Designing a minibinder against a Prolixibacteraceae phosphohydrolase

The target was a phosphohydrolase from a Prolixibacteraceae bacterium.

Target sequence: MSILDLSIETGIIKTLSGKQFSLFEPAPEMIDILDIAAGLANKGHFSGLTPWFFSIAQHSIMVCDEFSFCDFSIDPKLKLLALLHDAAEAYIGDMIKPLKVRIPQFLEIEERIMKAICCRYNLDYSSLHLIKSTDIFIQEVEYNAFYRGGKLTYMNPQQAKNVFLDRFKEYYQEKV

Starting binder sequence: SEETERAALARAKLHVAALLANNGFSDEEIAEILDALADTKDPEEFWDRLSEEFGIEDRLYRF

Folding the sequences together gives this model.
């Protein structure tokens, strides 16, 4: 990544894949799954305020897998939406909810990035409400593992990235 | 679609039942809550009423 492409004034950054990404005017062609997978796998869920490293990528895998398990008529697009529901955090980080709700500009930026991601992969942004209950359930599973004696398999960043990419390949089909 | 919304609602109810059980609610309390919300038509309405009528969303470990 060339640091010469970074500009505080423009909000354009260069990502791991070599793409230029606009934080404030994201477009679908700027989105690369490698950037998302790496960004989510290298960042801690709950802003890293957990007893051991637990990545946003691992969280995303768990939400996707739980969603798929509970639905007899599995729409691959909905499974993919579950996998990608926090994908904007690859670019802007995980901000804990009590802080995020007090910063409406951050929420707006996150929404625009998520819409660009959804557009890139032919997903319906408005269907995110269908993922909410599964996401909350998985957060309870995580909390139980951290604080109530529950069990959760550890994944290091490389493992989480690889599994995340495997799920993406399973549910995303390029247009034929 | 209506089928997708109904499936999501059923999933939401199963997840909420498990969440409530894990947080000390009895089977009777869980049944009472779910019965009170039995007439909801989609998961967004279900969540809104669950939060408003029972304070569940605010009482959980939300950050």
């Amino acid at each position: 990544m060339s640091i010469l492409d970074l500009s505080i004034e423009t909000g354009i950054i260069k990502t791991l894949s070599g793409k230029q990404f606009s934080l404030f005017e994201p477009a679908p062609e700027m989105i690369d799954i490698l950037d998302i997978a790496a960004g989510l796998a290298n960042k801690g869920h709950f802003s890293g305020l957990t007893p051991w490293f637990f990545s946003i990528a691992q969280h995303s895998i768990m939400v996707c897998d739980e969603f798929s398990f509970c639905d007899f008529s599995i729409d691959p697009k909905l499974k993919l939406l579950a996998l990608l529901h926090d994908a904007a955090e690859a670019y802007i980080g995980d901000m804990i909810k009590p802080l995020k709700v007090r910063i409406p500009q951050f929420l707006e930026i996150e929404e625009r990035i998520m819409k660009a991601i959804c557009c890139r992969y032919n997903l319906d942004y408005s269907s995110l409400h269908l993922i909410k209950s599964t996401d909350i359930f998985i957060q309870e599973v995580e909390y139980n593992a951290f604080y109530r004696g529950g069990k959760l398999t550890y994944m290091n960043p490389q493992q989480a990235k690889n599994v995340f990419l495997d799920r993406f390949k399973e549910y995303y089909q390029e247009k034929v | 679609s209506e089928e997708t919304e109904r499936a999501a609602l059923a999933r939401a109810k199963l997840h909420v039942a498990a969440l409530l059980a894990n947080n000390g609610f009895s089977d009777e309390e869980i049944a009472e809550i779910l019965d009170a919300l039995a007439d909801t038509k989609d998961p967004e309405e279900f969540w809104d009423r669950l939060s408003e009528e029972f304070g569940i969303e605010d009482r959980l470990y939300r950050f």

All the structures and binding effects described here were predicted by computer, and none was measured.

1. The first mutant was L19V, in the binder's first helix. The starting design could not be placed reliably on the target, so the leucine had no known contacts. The mutant was predicted to outperform the start and became the working design. It settled into a defined position, with V19 resting against the target's F137 and E140. Valine is shorter than leucine, and it probably filled the space there while letting the two helical surfaces come together.

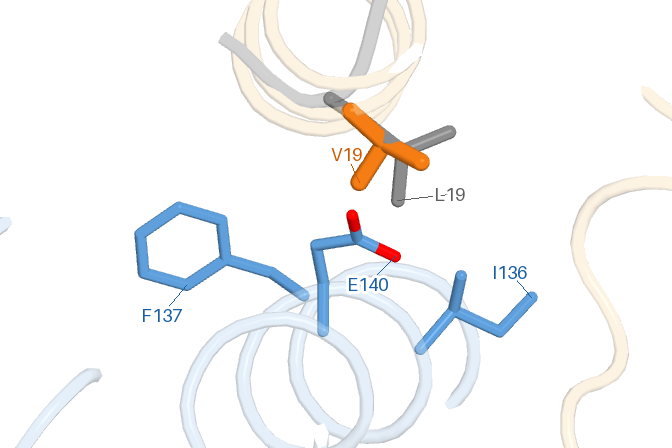
L19V beside the target's I136, F137 and E140, with the old side chain in gray, the new one in orange and target residues in blue. The close-ups each come from a single predicted structure, whose polar contacts are dashed; the text goes by what most predictions agree on, which may be fewer bonds.

2. V19L/R62Q restored the leucine and changed a residue in the binder's tail. V19 had touched the target's F137 and E140, while R62 had formed a salt bridge with E140 and leaned on Y143, close to the similarly charged R148. Predicted binding dropped sharply, and the pair was discarded. The binder once more lacked a reliable placement. The leucine was the likely culprit, given the first mutant, although removing the tail's positive charge may have added to the damage.

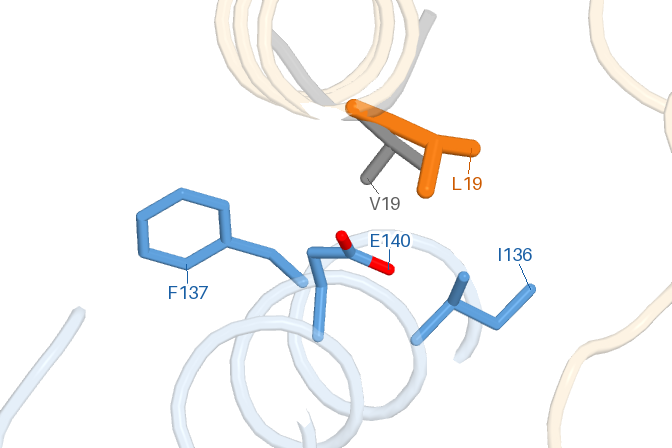
V19L with the target's I136, F137 and E140.

3. V19A shortened the valine that lay against the target's F137 and E140. This variant was predicted to lower affinity, so valine stayed. Alanine still reached E140 but lost the aromatic ring of F137. Together with the leucine result, this suggested a narrow size window, in which a methyl group left hydrophobic surface uncovered and a longer side chain was hard to accommodate.

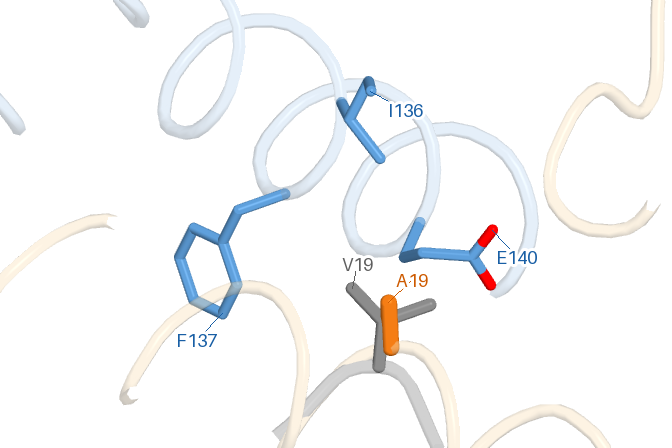
V19A near I136, F137 and E140 of the target.

4. E5K/N22M/R62Q changed three polar residues. The binder's E5 had hydrogen-bonded to the target's H129, N22 had done so to E140 and N144, and R62 had paired with E140. The predicted outcome was a loss of binding, and none was kept. K5 found no lasting partner, and Q62 only grazed the target's Y143. M22 lay against F137 and E140, with its backbone bonded to R148, but its side chain made no hydrogen bonds. The added hydrophobic contact apparently did not repay the lost polar ones, though the blame could not be divided.

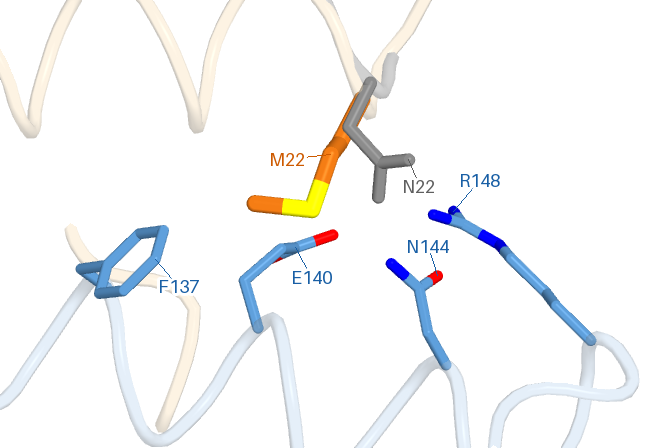
N22M among the target's F137, E140, N144 and R148.

5. R62K swapped one positive residue for another where the binder's tail met the target's E140 and Y143. In the predictions it roughly matched the working design, which therefore kept its arginine. Lysine preserved the salt bridge and the contact with Y143, remained near R148, and added a backbone hydrogen bond to the target's Q139. A positive charge on a long, flexible chain seemed to serve here in either form.

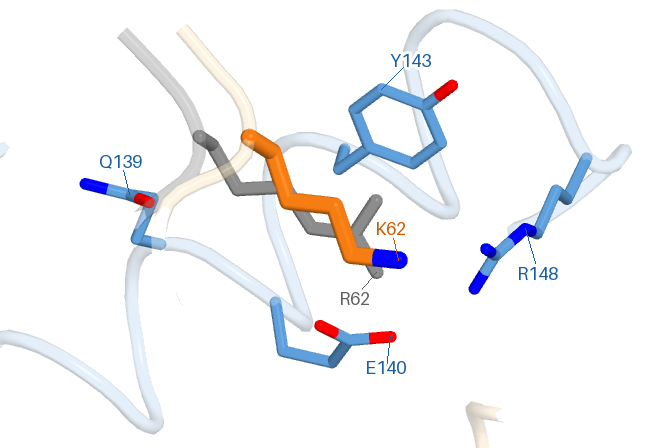
R62K with the target's Q139, E140, Y143 and R148.

6. L60M/Y61P altered the end of the binder's fourth helix and the start of its tail, where L60 had rested on the target's I136 and Y61 on K97. Modelled binding fell, and the mutations were dropped. No trustworthy arrangement of the complex emerged. Proline removes the aromatic ring and restricts the backbone, so it may have misdirected the tail, but the methionine could also have contributed.

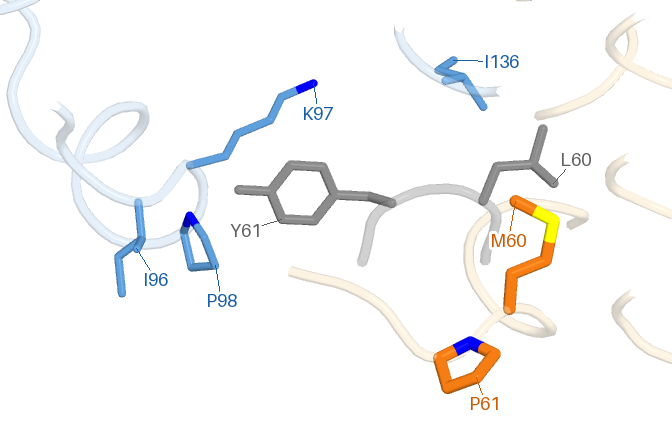
L60M/Y61P overlaid on the earlier design's pose, with the target's I96, K97, P98 and I136.

7. N22S/P43V/E44D/R62K spanned three parts of the binder. N22 had hydrogen-bonded to the target's E140 and N144, and R62 had paired with E140. In the third helix, P43 had brushed the target's H129 and L130, and E44 had touched H129. The combination was predicted to enhance affinity and became the working design. S22 kept the asparagine's partners and also bonded to the target's R148 through both side chain and backbone. V43 sat more fully on H129 and L130, D44 stayed on H129, and K62 held the salt bridge. The binder's H15 also gained a hydrogen bond to the target's T134. Since R62K alone had made little difference, the richer bonding at 22 and closer packing at 43 were plausible sources of the gain, though neither was tested alone.

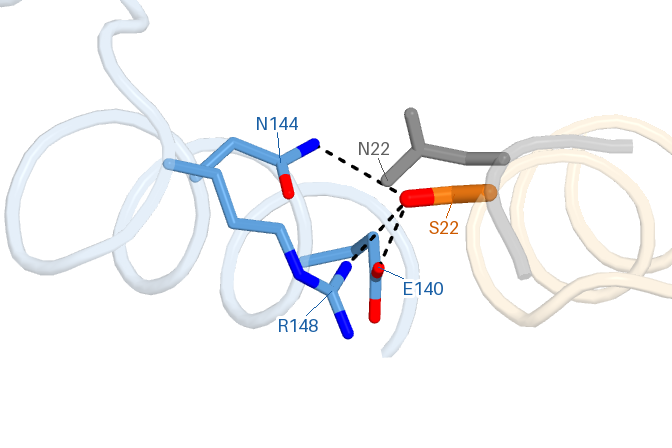
N22S with the target's E140, N144 and R148.

8. D44Y/L60Y/Y61E replaced residues that had touched the target's H129, I136, and both K97 and I136, respectively. The computed result was weaker binding, and the set was rejected. Y44 gained a hydrogen bond to H129, but Y60 lay against the target's F46 instead of I136, and E61 held no stable contact. A glutamate might have been expected to pair with K97, yet it did not. Losing the hydrophobic cover over I136 probably outweighed the new bond.

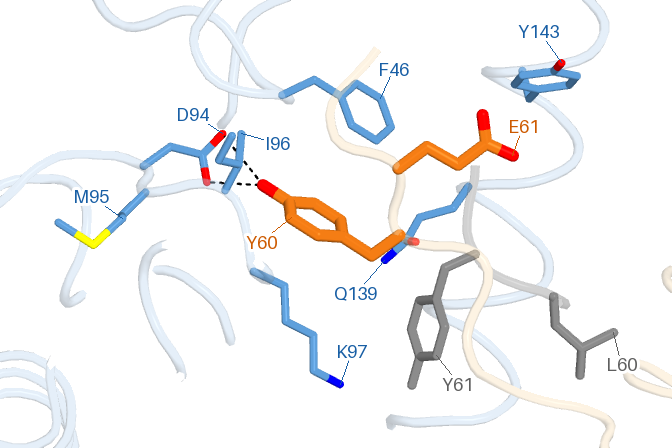
L60Y/Y61E, with the old binder overlaid on the new pose, and the target's F46, D94, M95, I96, K97, Q139 and Y143.

9. A8K/A12L/F63L enlarged two alanines in the first helix and replaced the binder's last residue. A8 had sat against the target's L130, A12 had just reached S133, and F63 had rested on F46. The mutant was predicted to fall far short of the working design and was set aside. Its position on the target became uncertain. Bulkier side chains at 8 and 12 may have pushed the helix away, and leucine at 63 gave up an aromatic pairing, but these effects could not be separated.

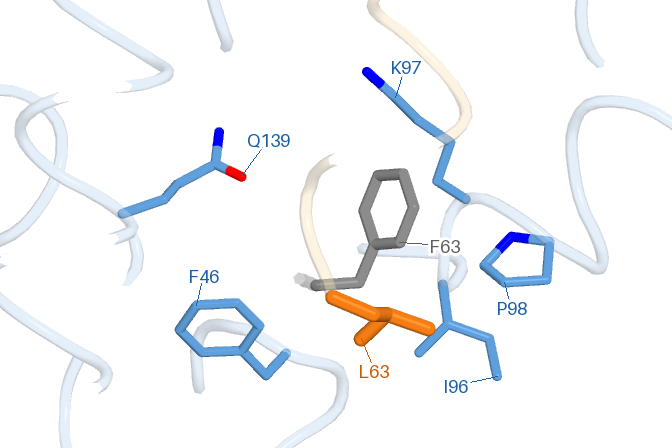
F63L near the target's F46, I96, K97, P98 and Q139.

10. W47F/I56L changed the third and fourth helices. W47 had lain across the target's K132, S133 and I136, whereas I56 had no consistent contact with the target. Predicted binding rose, and both mutations entered the working design. F47 covered the same residues, and L56 remained out of contact. Nearby, the binder's H15 gained a hydrogen bond to the target's S133 while losing its bond to T134 and its packing against E66. The smaller ring may have seated the helices better, although L56 could have helped through the binder's own fold.

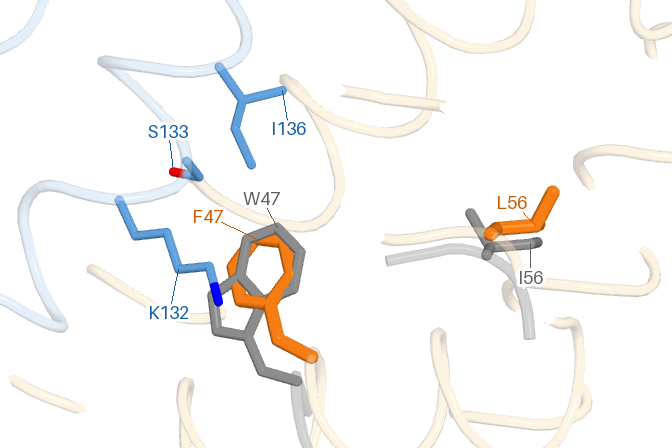
W47F/I56L with the target's K132, S133 and I136.

11. F47Y added a hydroxyl group to the ring lying on the target's K132, S133 and I136. It was predicted to reduce affinity greatly, so phenylalanine stayed. Tyrosine touched the same residues, but the binder's H15 lost its hydrogen bond to S133, and V19 lost a contact it had by then made with I136. Bulk alone was an unlikely explanation, because the larger tryptophan had been tolerated. More probably, the hydroxyl at the ring's tip was poorly accommodated and disturbed the neighboring contacts.

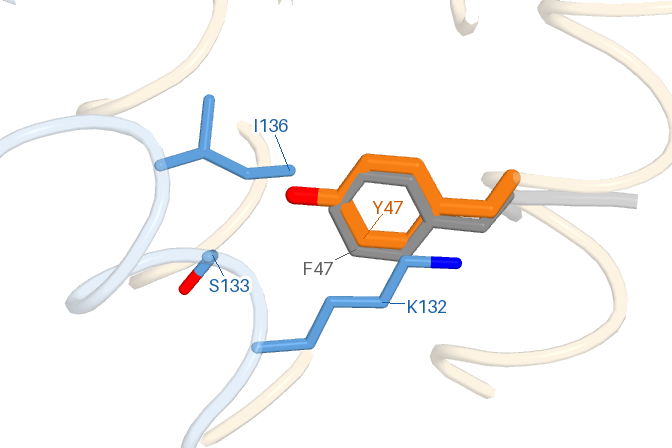
F47Y against the target's K132, S133 and I136.

12. A7I/V19Y put larger residues into the first helix. A7 had no regular partner on the target, while V19 had nestled against I136, F137 and E140. The predicted outcome was a large loss of binding, and neither mutation was retained. The modelling no longer found a dependable binding position. A7I could not be cleared, but the result fitted the idea that position 19 had little room for anything larger than valine.

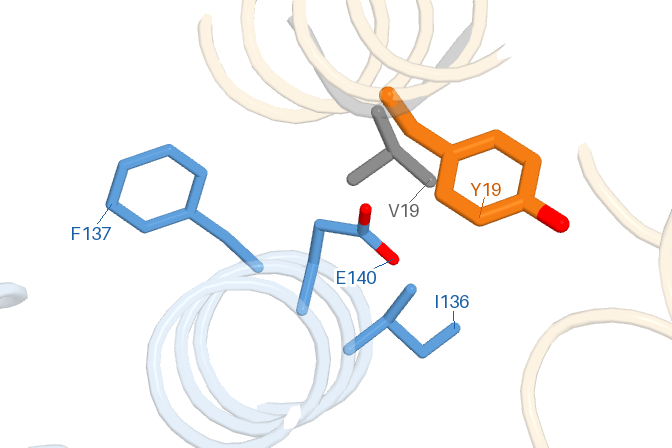
V19Y beside the target's I136, F137 and E140.

13. V19F/S22D/Y61F changed the same valine, the serine bonded to the target's E140, N144 and R148, and the tyrosine that had touched I136 and hydrogen-bonded to K97. This mutant was computed to be far inferior to the working design and was not adopted. F19 only skimmed E140, and D22 lost the serine's side-chain hydrogen bonds while placing a negative charge beside that glutamate. F61 touched the target's I136 and Q139 but had no hydroxyl for K97. The binder's H15, A18 and N23 also lost contacts with the target's E66, F137 and E140, respectively. Crowding and charge repulsion probably combined to loosen the first helix.

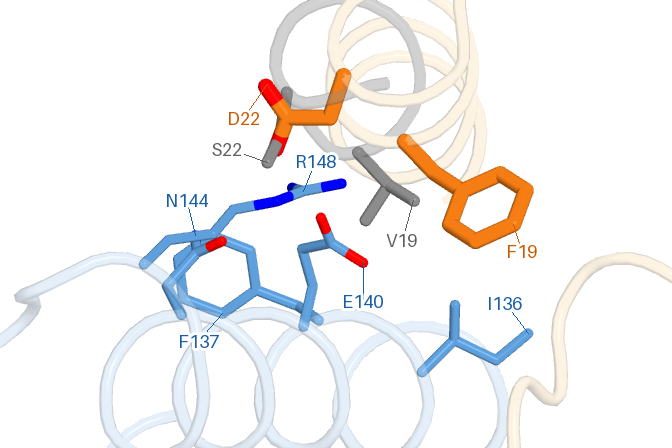
V19F/S22D with the target's I136, F137, E140, N144 and R148.

14. S22G/D44R/F47W removed the serine side chain bonded to the target's E140, N144 and R148, replaced the aspartate on H129, and returned tryptophan to the K132, S133 and I136 patch. Predicted binding declined, and the working design stood. G22 kept only the backbone bond to R148. R44 hydrogen-bonded to H129 and the backbone of the target's S126, and W47 covered the usual patch. The binder's V43 and E57 gained packing contacts, but its E5, H15 and N23 lost hydrogen bonds to the target's H129, S133 and R148, respectively. The gains around the third helix apparently could not offset the weakened bonding along the first.

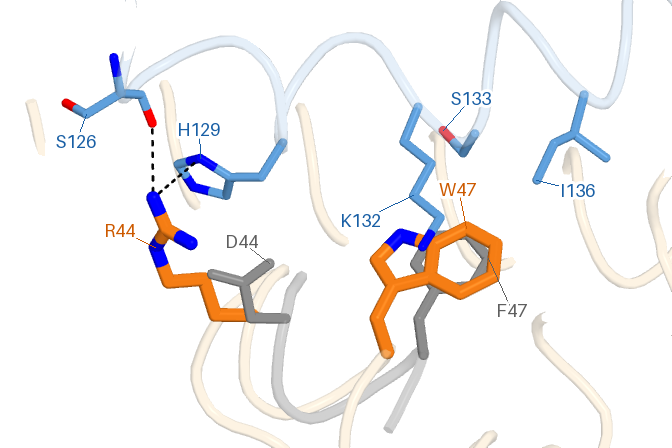
D44R/F47W with the target's S126, H129, K132, S133 and I136.

15. R59K exchanged a fourth-helix arginine that had made no sustained contact with the target. The variant was predicted to improve affinity and became the working design. K59 itself only just reached the target's E140. Elsewhere, the binder's Y61 gained packing against the target's K132 and F63 against Q139, while V19 lost its contact with I136. The benefit may have come indirectly, from a resettling of the tail.

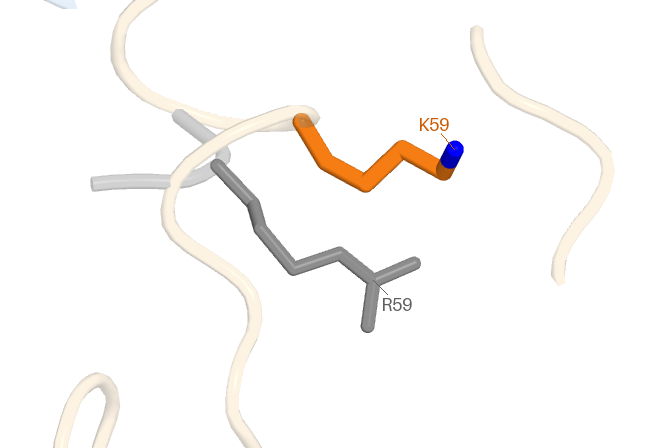
R59K, with no target residue close enough to be drawn.

16. K13R/K41E/D42G changed one residue in the first helix and two in the loop before the third, none of which had held a contact with the target. The predicted outcome was a gain in binding, and all were kept. The new residues made no lasting contacts either, so the interface did not explain the result. An effect on the binder's own fold or charge was possible.

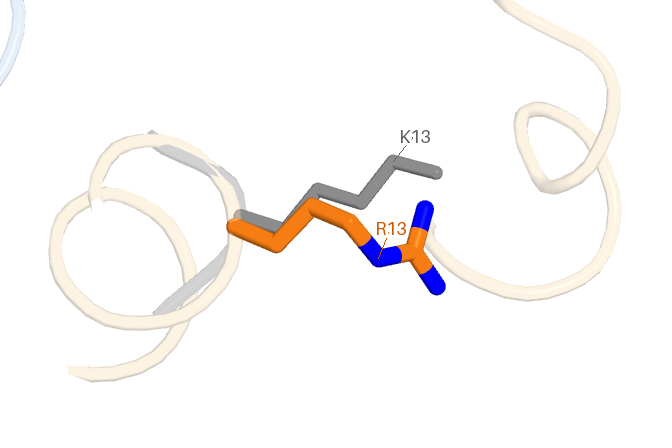
K13R, with no target residue near enough to be shown.

That last mutant was the best design overall. It was predicted to bind far better than the start, with a confidently modelled interface.

Final binder sequence: SEETERAALARARLHVAAVLASNGFSDEEIAEILDALADTEGVDEFFDRLSEEFGLEDKLYKF

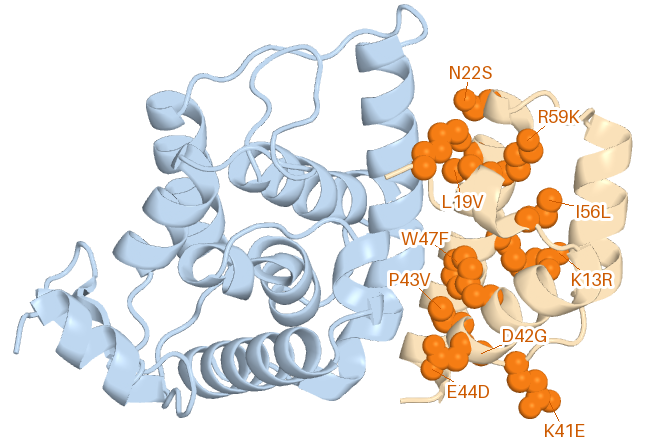
The final complex, with the target in pale blue, the binder in pale orange and side chains that differ from the start as orange spheres.

The predictions favored a binder that laid its first helix closely along the target's helical surface from H129 to N144. The clearest preference was for valine at binder position 19, against the target's F137 and E140. Alanine seemed too small, and every mutant with a larger residue there fared much worse. Position 22 appeared to suit a small, neutral hydrogen-bonding residue such as serine, working with N23 at the target's polar cluster of E140, N144 and R148. The binder's H15 bonded to the target's E66 and S133, and E5 to H129, while A8, R11 and A18 packed against L130, F67 and C70, and F137, respectively.

On the third helix, the predictions favored phenylalanine at 47 over the target's K132, S133 and I136, with V43 and D44 beside H129. Near the binder's end, the best design kept L60 and Y61 on the target's I136, with Y61 also bonded to K132. It held a positive residue at 62 for E140, and F63 against the target's F46, Y143 and F146. Lysine at 59 was preferred to arginine despite making little direct contact.

The plainest things to avoid, according to the predictions, were tyrosine at binder position 47 and a poorly sized residue at 19. On weaker evidence, from combined mutations, they also disfavored bulk at 8 and 12, aspartate, glycine or methionine at 22, proline or glutamate at 61, and losing the positive charge at 62.